# Minibinder variants against an ArsR-type helix-turn-helix protein

A histidine on a short link between helices marked one end of the binding site on this target, a bacterial HTH arsR-type domain-containing protein. Beside it lay a helix with serine and threonine side chains near its start and a small nonpolar patch farther along.

Target sequence: MPLDIDEIIKALSHPVRRDMLRWLKEPEKYFVEQDHPFEIGVCAGKFDQRTGLSQSTVSVHLATLQRAGLVTSRRVGQWNFFKRNEETIQAFLDQLGDEL

Starting binder, a helical miniprotein of 82 residues: NPLTKAEALRRLRALRIRLENALDLPEEFDAVAQEMEATVVQATGVSDGEFGNAFLELTLVSDLPIVPLAANFFEDVVEENA

Computed backbone of the complex, before any changes:
Amino acid sequence: MPLDIDEIIKALSHPVRRDMLRWLKEPEKYFVEQDHPFEIGVCAGKFDQRTGLSQSTVSVHLATLQRAGLVTSRRVGQWNFFKRNEETIQAFLDQLGDEL
Amino acid sequence: NPLTKAEALRRLRALRIRLENALDLPEEFDAVAQEMEATVVQATGVSDGEFGNAFLELTLVSDLPIVPLAANFFEDVVEENA
Repeated sequence: MPLDIDEIIKALSHPVRRDMLRWLKEPEKYFVEQDHPFEIGVCAGKFDQRTGLSQSTVSVHLATLQRAGLVTSRRVGQWNFFKRNEETIQAFLDQLGDEL
Repeated sequence: NPLTKAEALRRLRALRIRLENALDLPEEFDAVAQEMEATVVQATGVSDGEFGNAFLELTLVSDLPIVPLAANFFEDVVEENA
């Protein structure tokens, strides 16, 4: 699917969303253990614990990242797990390198 | 003490305006979003964990912009539970 550069730039404009992407590079380093392996992603509730923000505010941020294509989500049981979308992130970086 | 439904809805509508005006102000955006969540909890007693997860799931299927979607969702939680 084509990149929405404006959406990605808006998603990256908030420091906590950039932090979330960075933390997702090394989830074992930044998040306390969870019941499922980090290979499936990080449960949304772990971001609450790390940021000190409410689950609603974290949900706003995760949704913003997901809509920009920067993360993907996977539902396991009642919980949503988030991973970086490396393909989209790399495509965005390549396009910025070509155009700027 | 709980807020009345009417007072909670008035606060949420004012907070929505502040949220829309804070898109470029990350600290203000987060503070307003947190105040909206707190307003819902105070009016309804519904935990942040319960409605926050429901909101997350809504965002995964909706095409609406996040601020209107969140504001509508929080008002609906108050309408349905306060």

All structures and binding outcomes here were computed, and none was checked by experiment.

In the starting model, binder helix 2 ran past target H14, H61 and the L53–S54 loop. Binder helices 3 and 4 lay against the target helix that included Q55 through R67. Each design was compared with the parent sequence, meaning the best binder up to that point.

## 1. Q34→H

Binder Q34, in helix 2, rested against target L53 and hydrogen-bonded to the backbone of S54. The predicted consequence of Q34→H was greatly weakened binding, and the parent sequence was kept. No reliable bound structure emerged. A rigid imidazole may have been unable to reach the target backbone as the flexible amide had.

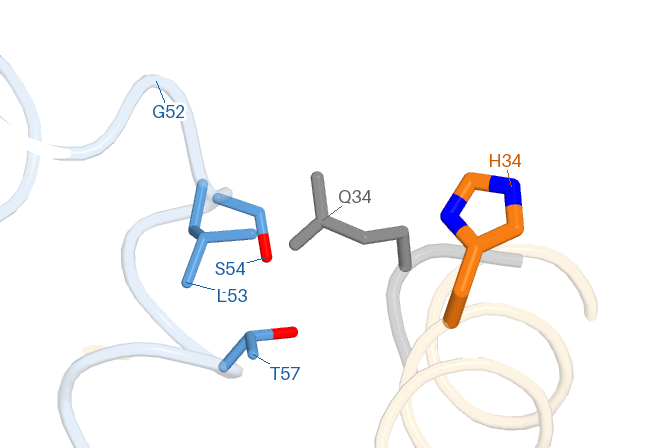
Q34→H beside target G52, L53, S54 and T57, with the old side chain in gray, the new one in orange and target residues in blue. These views use one predicted model apiece and draw its polar contacts as dashes; the text counts only contacts that most of the models share.

## 2. F55→A

Binder F55, in helix 3, lay against target S59 and V60. When F55→A was examined, predicted binding was sharply diminished, so phenylalanine stayed. The binder could not be placed with confidence. Cutting the ring back to a methyl group probably left a gap over the nonpolar side chain of target V60.

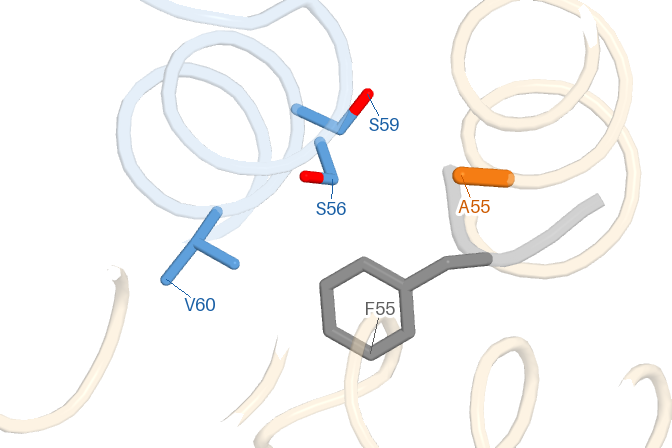
F55→A with target S56, S59 and V60.

## 3. G52→A

Binder G52, in helix 3, only grazed target Q55, S56 and S59. G52→A was modeled and appeared to impair binding severely, so it was dropped. No dependable complex was obtained. Glycine lets helices approach closely, and even a methyl group may have been too much for this space.

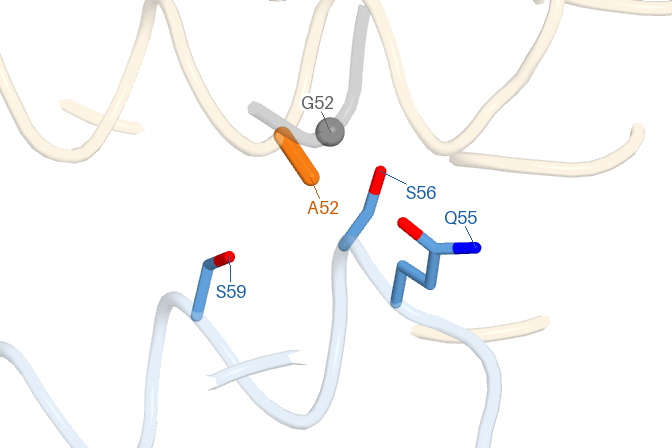
Binder G52→A with target Q55, S56 and S59.

## 4. G49→P

Binder G49, earlier in helix 3, made only marginal contact with target Q55. In this binder, G49→P greatly reduced predicted binding and was not retained. The bound arrangement was uncertain. Proline restricts the backbone and lacks an amide hydrogen, so it may have distorted the segment that presented binder D48 to the target.

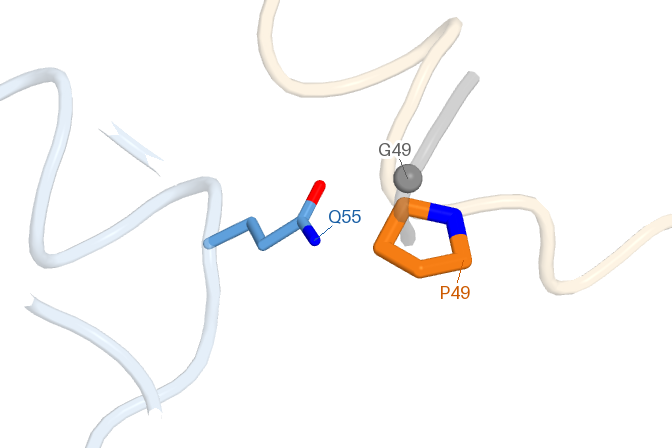
G49→P next to target Q55.

## 5. N53→Y

Binder N53, in helix 3, lightly brushed target Q55, Q78 and N80. Relative to the parent sequence, N53→Y was predicted to bind worse, and it was set aside.

The binder shifted, leaving the tyrosine just skimming target S56. Binder L19 met target V60, and binder L23 reached target R17 and T64. However, hydrogen bonds from the binder P26 backbone to target H14 and from binder D30 to target H61 disappeared. Accommodating the larger ring may have pulled helix 2 off these partners.

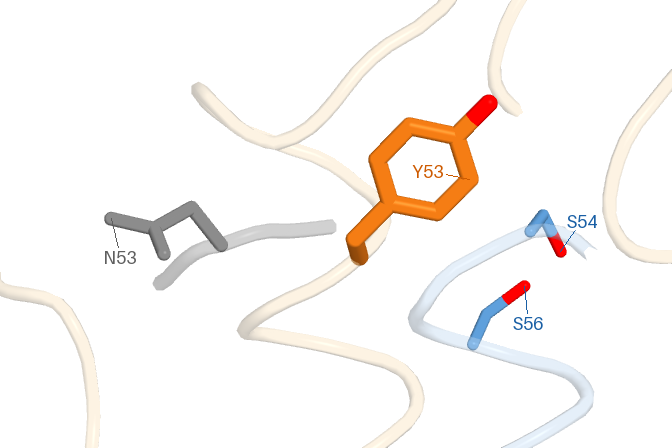
N53→Y with target S54 and S56, with the old binder superimposed on the variant's pose.

## 6. D30→T

Binder D30, in helix 2, hydrogen-bonded to target H14 and H61 and leaned on H14 and L53. The computed consequence of D30→T was much weaker binding, so aspartate remained. The model gave no trustworthy placement. Threonine's lone hydroxyl probably could not bridge the histidines as a carboxylate did.

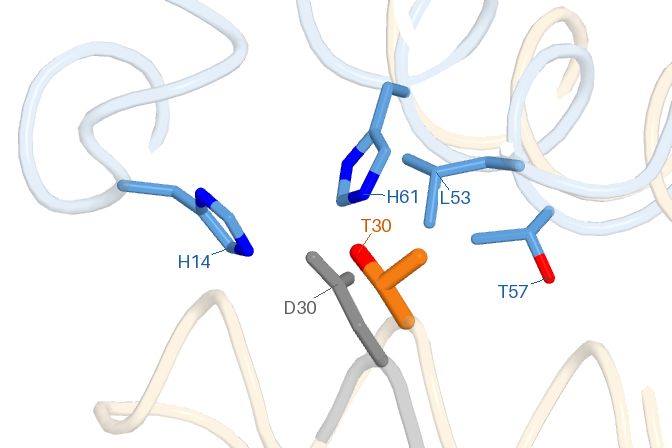
D30→T among target H14, L53, T57 and H61.

## 7. I66→F

Binder I66, in helix 4, sat against target V60 and R67. Here I66→F was examined, and modeled binding was greatly diminished. The parent sequence stood. With no credible complex to inspect, one plausible explanation was that the broad aromatic ring did not fit the space occupied by isoleucine.

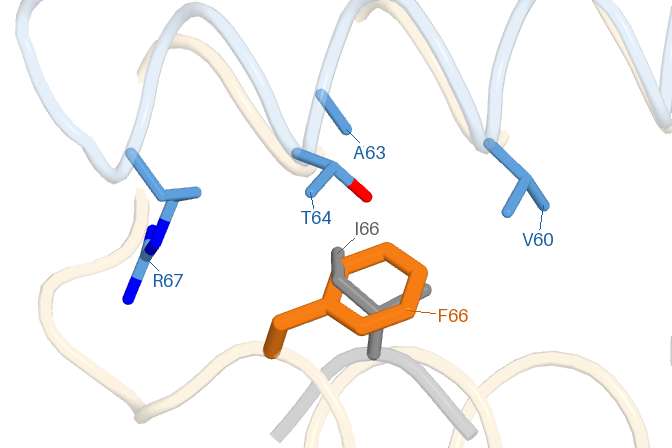
I66→F facing target V60, A63, T64 and R67.

## 8. D30→H

This design put histidine in place of binder D30, the bridge between target H14 and H61. In the model, D30→H appeared to impair binding severely, and it was discarded. Its contacts could not be assigned reliably. Histidine can form hydrogen bonds, but it was probably too bulky here and lacked the negative charge.

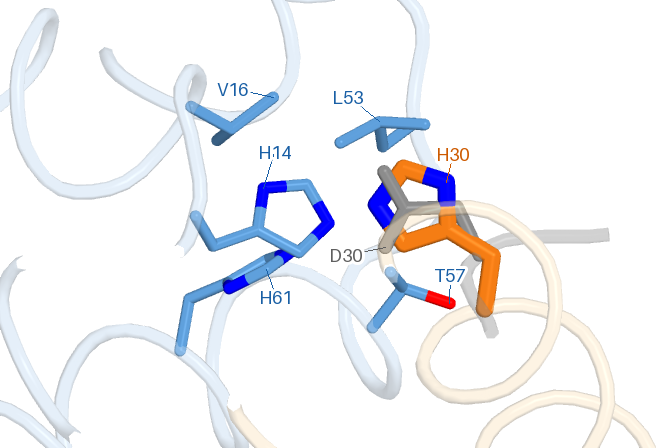
D30→H with target H14, V16, L53, T57 and H61.

## 9. D30→L

Besides bonding to the histidines, binder D30 touched the nonpolar target L53. D30→L reduced predicted binding by a large margin, leaving the parent sequence unchanged. No convincing binding mode was found. Leucine branches much as aspartate does, but its side chain cannot hydrogen-bond, which suggested that shape alone was insufficient.

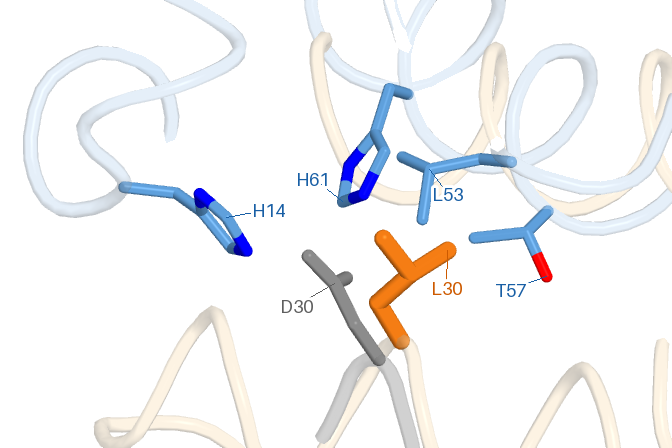
D30→L beside target H14, L53, T57 and H61.

## 10. Q34→D

Binder Q34 contacted target L53 and the S54 backbone, just ahead of the target helix. Relative to the parent sequence, Q34→D was predicted to bind better, and it was carried forward.

Binder D34 kept the bond to the target backbone, added hydrogen bonds to the S54 and T57 side chains, and also engaged T57 through its own backbone. Binder E37 gained hydrogen bonds to target S56, while binder D48 lost its bonds to target Q55 and S56. A short carboxylate probably suited both the hydroxyl groups and the partial positive charge at the start of the helix.

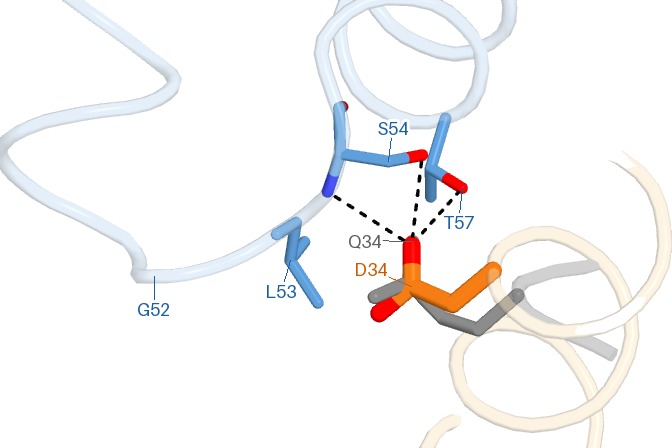
Q34→D with target G52, L53, S54 and T57.

## 11. L23→E

Binder L23, in the loop before helix 2, had no consistent contact with the target. The predicted consequence of L23→E was strengthened binding, and the mutation joined Q34→D in the parent sequence. The glutamate formed a salt bridge with target K10. This charge pair likely helped by extending the interface to a previously idle position.

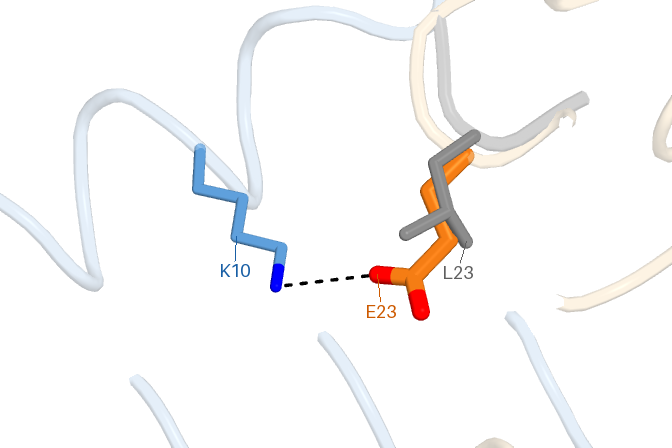
L23→E and target K10.

## 12. E37→D

Binder E37, in helix 2, lay against target S54 and S56, hydrogen-bonding to both side chains and to the S56 backbone. When E37→D was examined, predicted binding was enhanced, so the parent sequence now carried E23, D34 and D37.

The aspartate kept those contacts except the hydrogen bond to S54. Elsewhere, binder D34 met target L53, binder N53 bonded to target N80, and binder D48 no longer sat close to the like-charged target D48. Binder I66 lost touch with target V60. The shorter acid may have held the start of the target helix with less flexibility, though the surrounding adjustments could also have contributed.

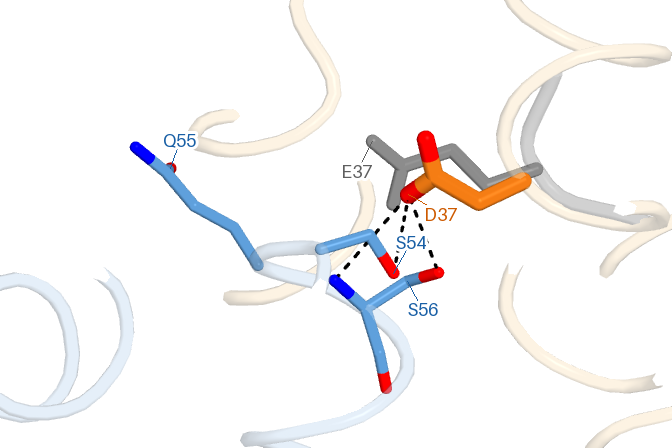
E37→D beside target S54, Q55 and S56.

## 13. D30→K

In the updated parent sequence, binder D30 still linked target H14 and H61 and touched L53. D30→K was modeled and appeared to impair binding greatly, so it was not adopted. The complex was poorly defined. A long, positive side chain probably could not replace a compact hydrogen-bond acceptor, consistent with the threonine, histidine and leucine results.

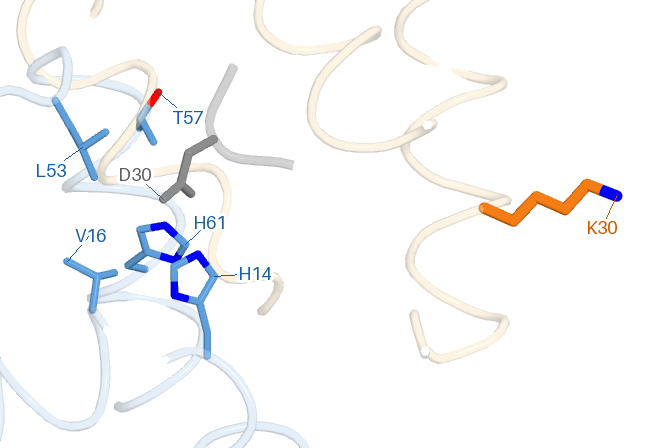
D30→K among target H14, V16, L53, T57 and H61.

## 14. D34→F

Binder D34 rested on target L53 and hydrogen-bonded with S54 and T57. In this binder, D34→F sharply reduced predicted binding, and aspartate was retained. No reliable placement resulted. A phenyl ring would offer the target hydroxyls no comparable partner and, like histidine, may have crowded the site.

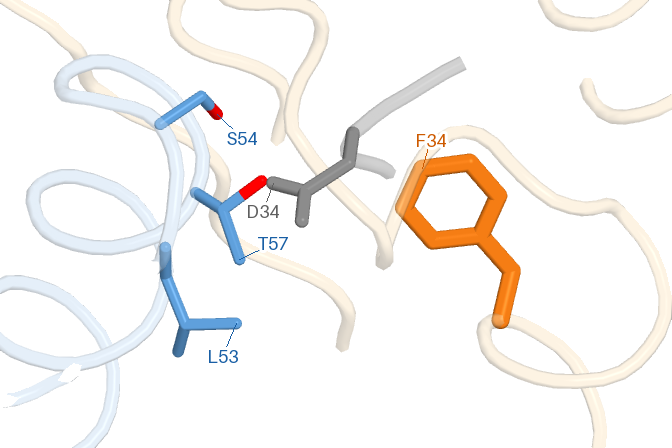
D34→F with target L53, S54 and T57.

## 15. D37→N

Binder D37 touched target S54 and bonded to both the side chain and backbone of S56. Relative to the parent sequence, D37→N was expected to bind worse and was left out.

Asparagine kept the packing and the bond to the S56 hydroxyl but lost the one to its backbone, which binder D48 picked up. Since the amide and acid are nearly the same size, the result pointed to a preference for a carboxylate at this helix end.

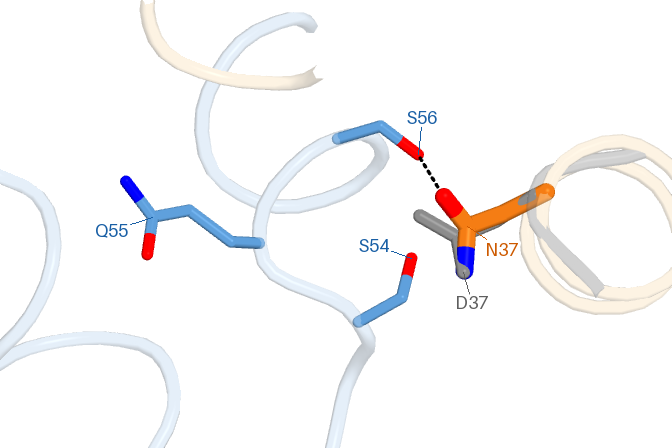
D37→N near target S54, Q55 and S56.

## 16. I66→Q

Binder I66 now lay against target A63 and R67. The modeled consequence of I66→Q was much weaker binding, so isoleucine stayed.

Glutamine preserved that packing and added hydrogen bonds to target T64 and the V60 backbone, while the distant salt bridge from binder E23 to target K10 was lost. The new bonds may not have repaid the cost of stripping water from a polar amide.

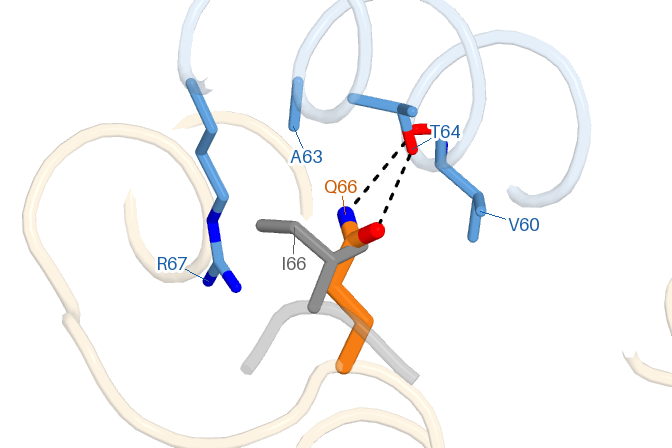
I66→Q with target V60, A63, T64 and R67.

## 17. I66→S

This design substituted a small polar residue for binder I66, the neighbor of target A63 and R67. Predicted binding was greatly diminished by I66→S, and the parent sequence was kept. Serine touched target A63 and hydrogen-bonded to T64 but no longer reached R67. Together with phenylalanine and glutamine, it suggested that the position needed a medium-sized aliphatic side chain.

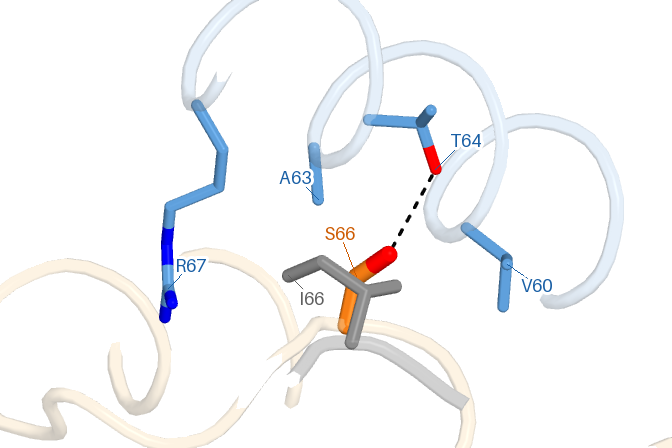
I66→S opposite target V60, A63, T64 and R67.

## 18. D34→Q

Restoring the starting glutamine replaced binder D34, which contacted target L53, S54 and T57. As modeled, D34→Q appeared to impair binding severely, so aspartate remained.

Glutamine hydrogen-bonded to the same target residues, although the bond from its own backbone to T57 was absent, as was the salt bridge from binder E23 to target K10. The local contacts did not fully explain so large a drop. Aspartate's charge and shorter reach probably mattered.

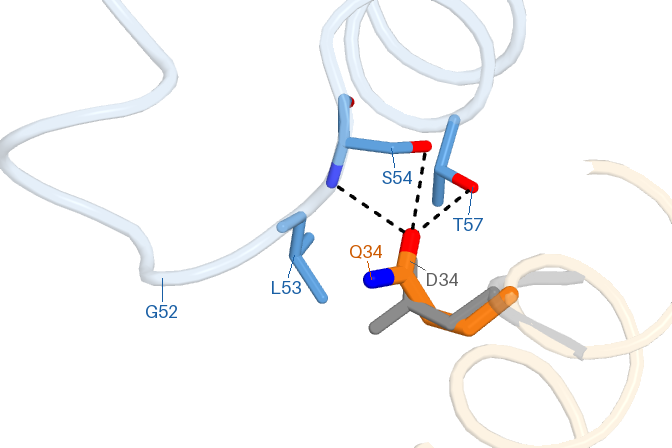
D34→Q beside target G52, L53, S54 and T57.

## 19. F74→H

Binder F74, in helix 4, leaned against target S56. In this binder, F74→H greatly reduced computed binding and was not kept. The histidine made no lasting target contact, and the binder adopted a different pose. The phenyl ring may have supported the binder's own helix packing as well as the interface, a role less suited to a polar ring.

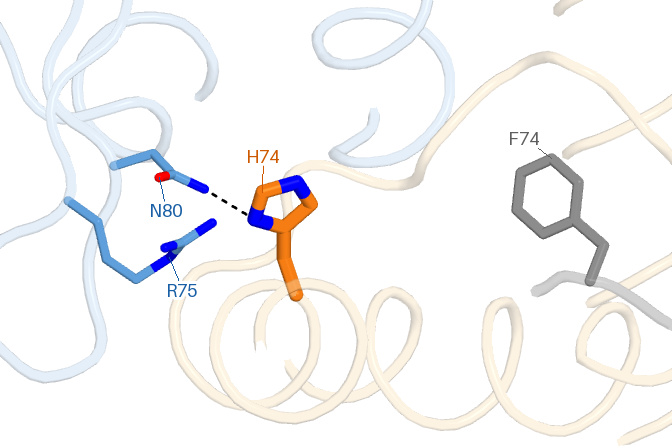
F74→H with target R75 and N80, with the old binder superimposed on the variant's pose.

## The top-ranked design

Design 12, combining L23→E, Q34→D and E37→D, ranked highest. It had a confidently modeled interface and was predicted to bind far better than the starting binder.

Final sequence: NPLTKAEALRRLRALRIRLENAEDLPEEFDAVADEMDATVVQATGVSDGEFGNAFLELTLVSDLPIVPLAANFFEDVVEENA

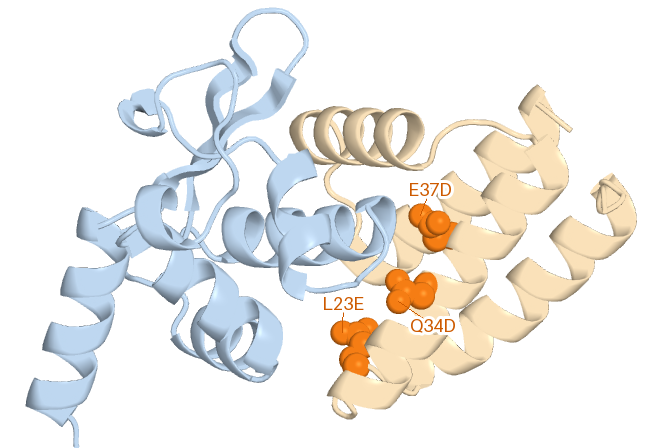
The final complex, with the target in pale blue, the binder in pale orange and side chains that differ from the start as orange spheres.

## What the predictions favored

The predictions favored a row of short acids on binder helix 2. D30 bridged target H14 and H61, D34 engaged target S54 and T57, and D37 held target S56 near the start of its helix. Aspartate outranked every alternative tried at each position. A glutamate at binder position 23 added a salt bridge to target K10.

Along the target helix from S56 to R67, the models preferred closely fitted nonpolar residues on the binder: phenylalanine at 55 and 74, and isoleucine at 66. Binder G49, G52 and N53 also outranked their replacements despite making little contact at the outset.

The predictions argued against neutral or positive replacements for the aspartates, proline at binder position 49, extra bulk at 52 or 53, loss of the phenyl rings at 55 and 74, and aromatic or polar residues at 66, even when these offered new hydrogen bonds.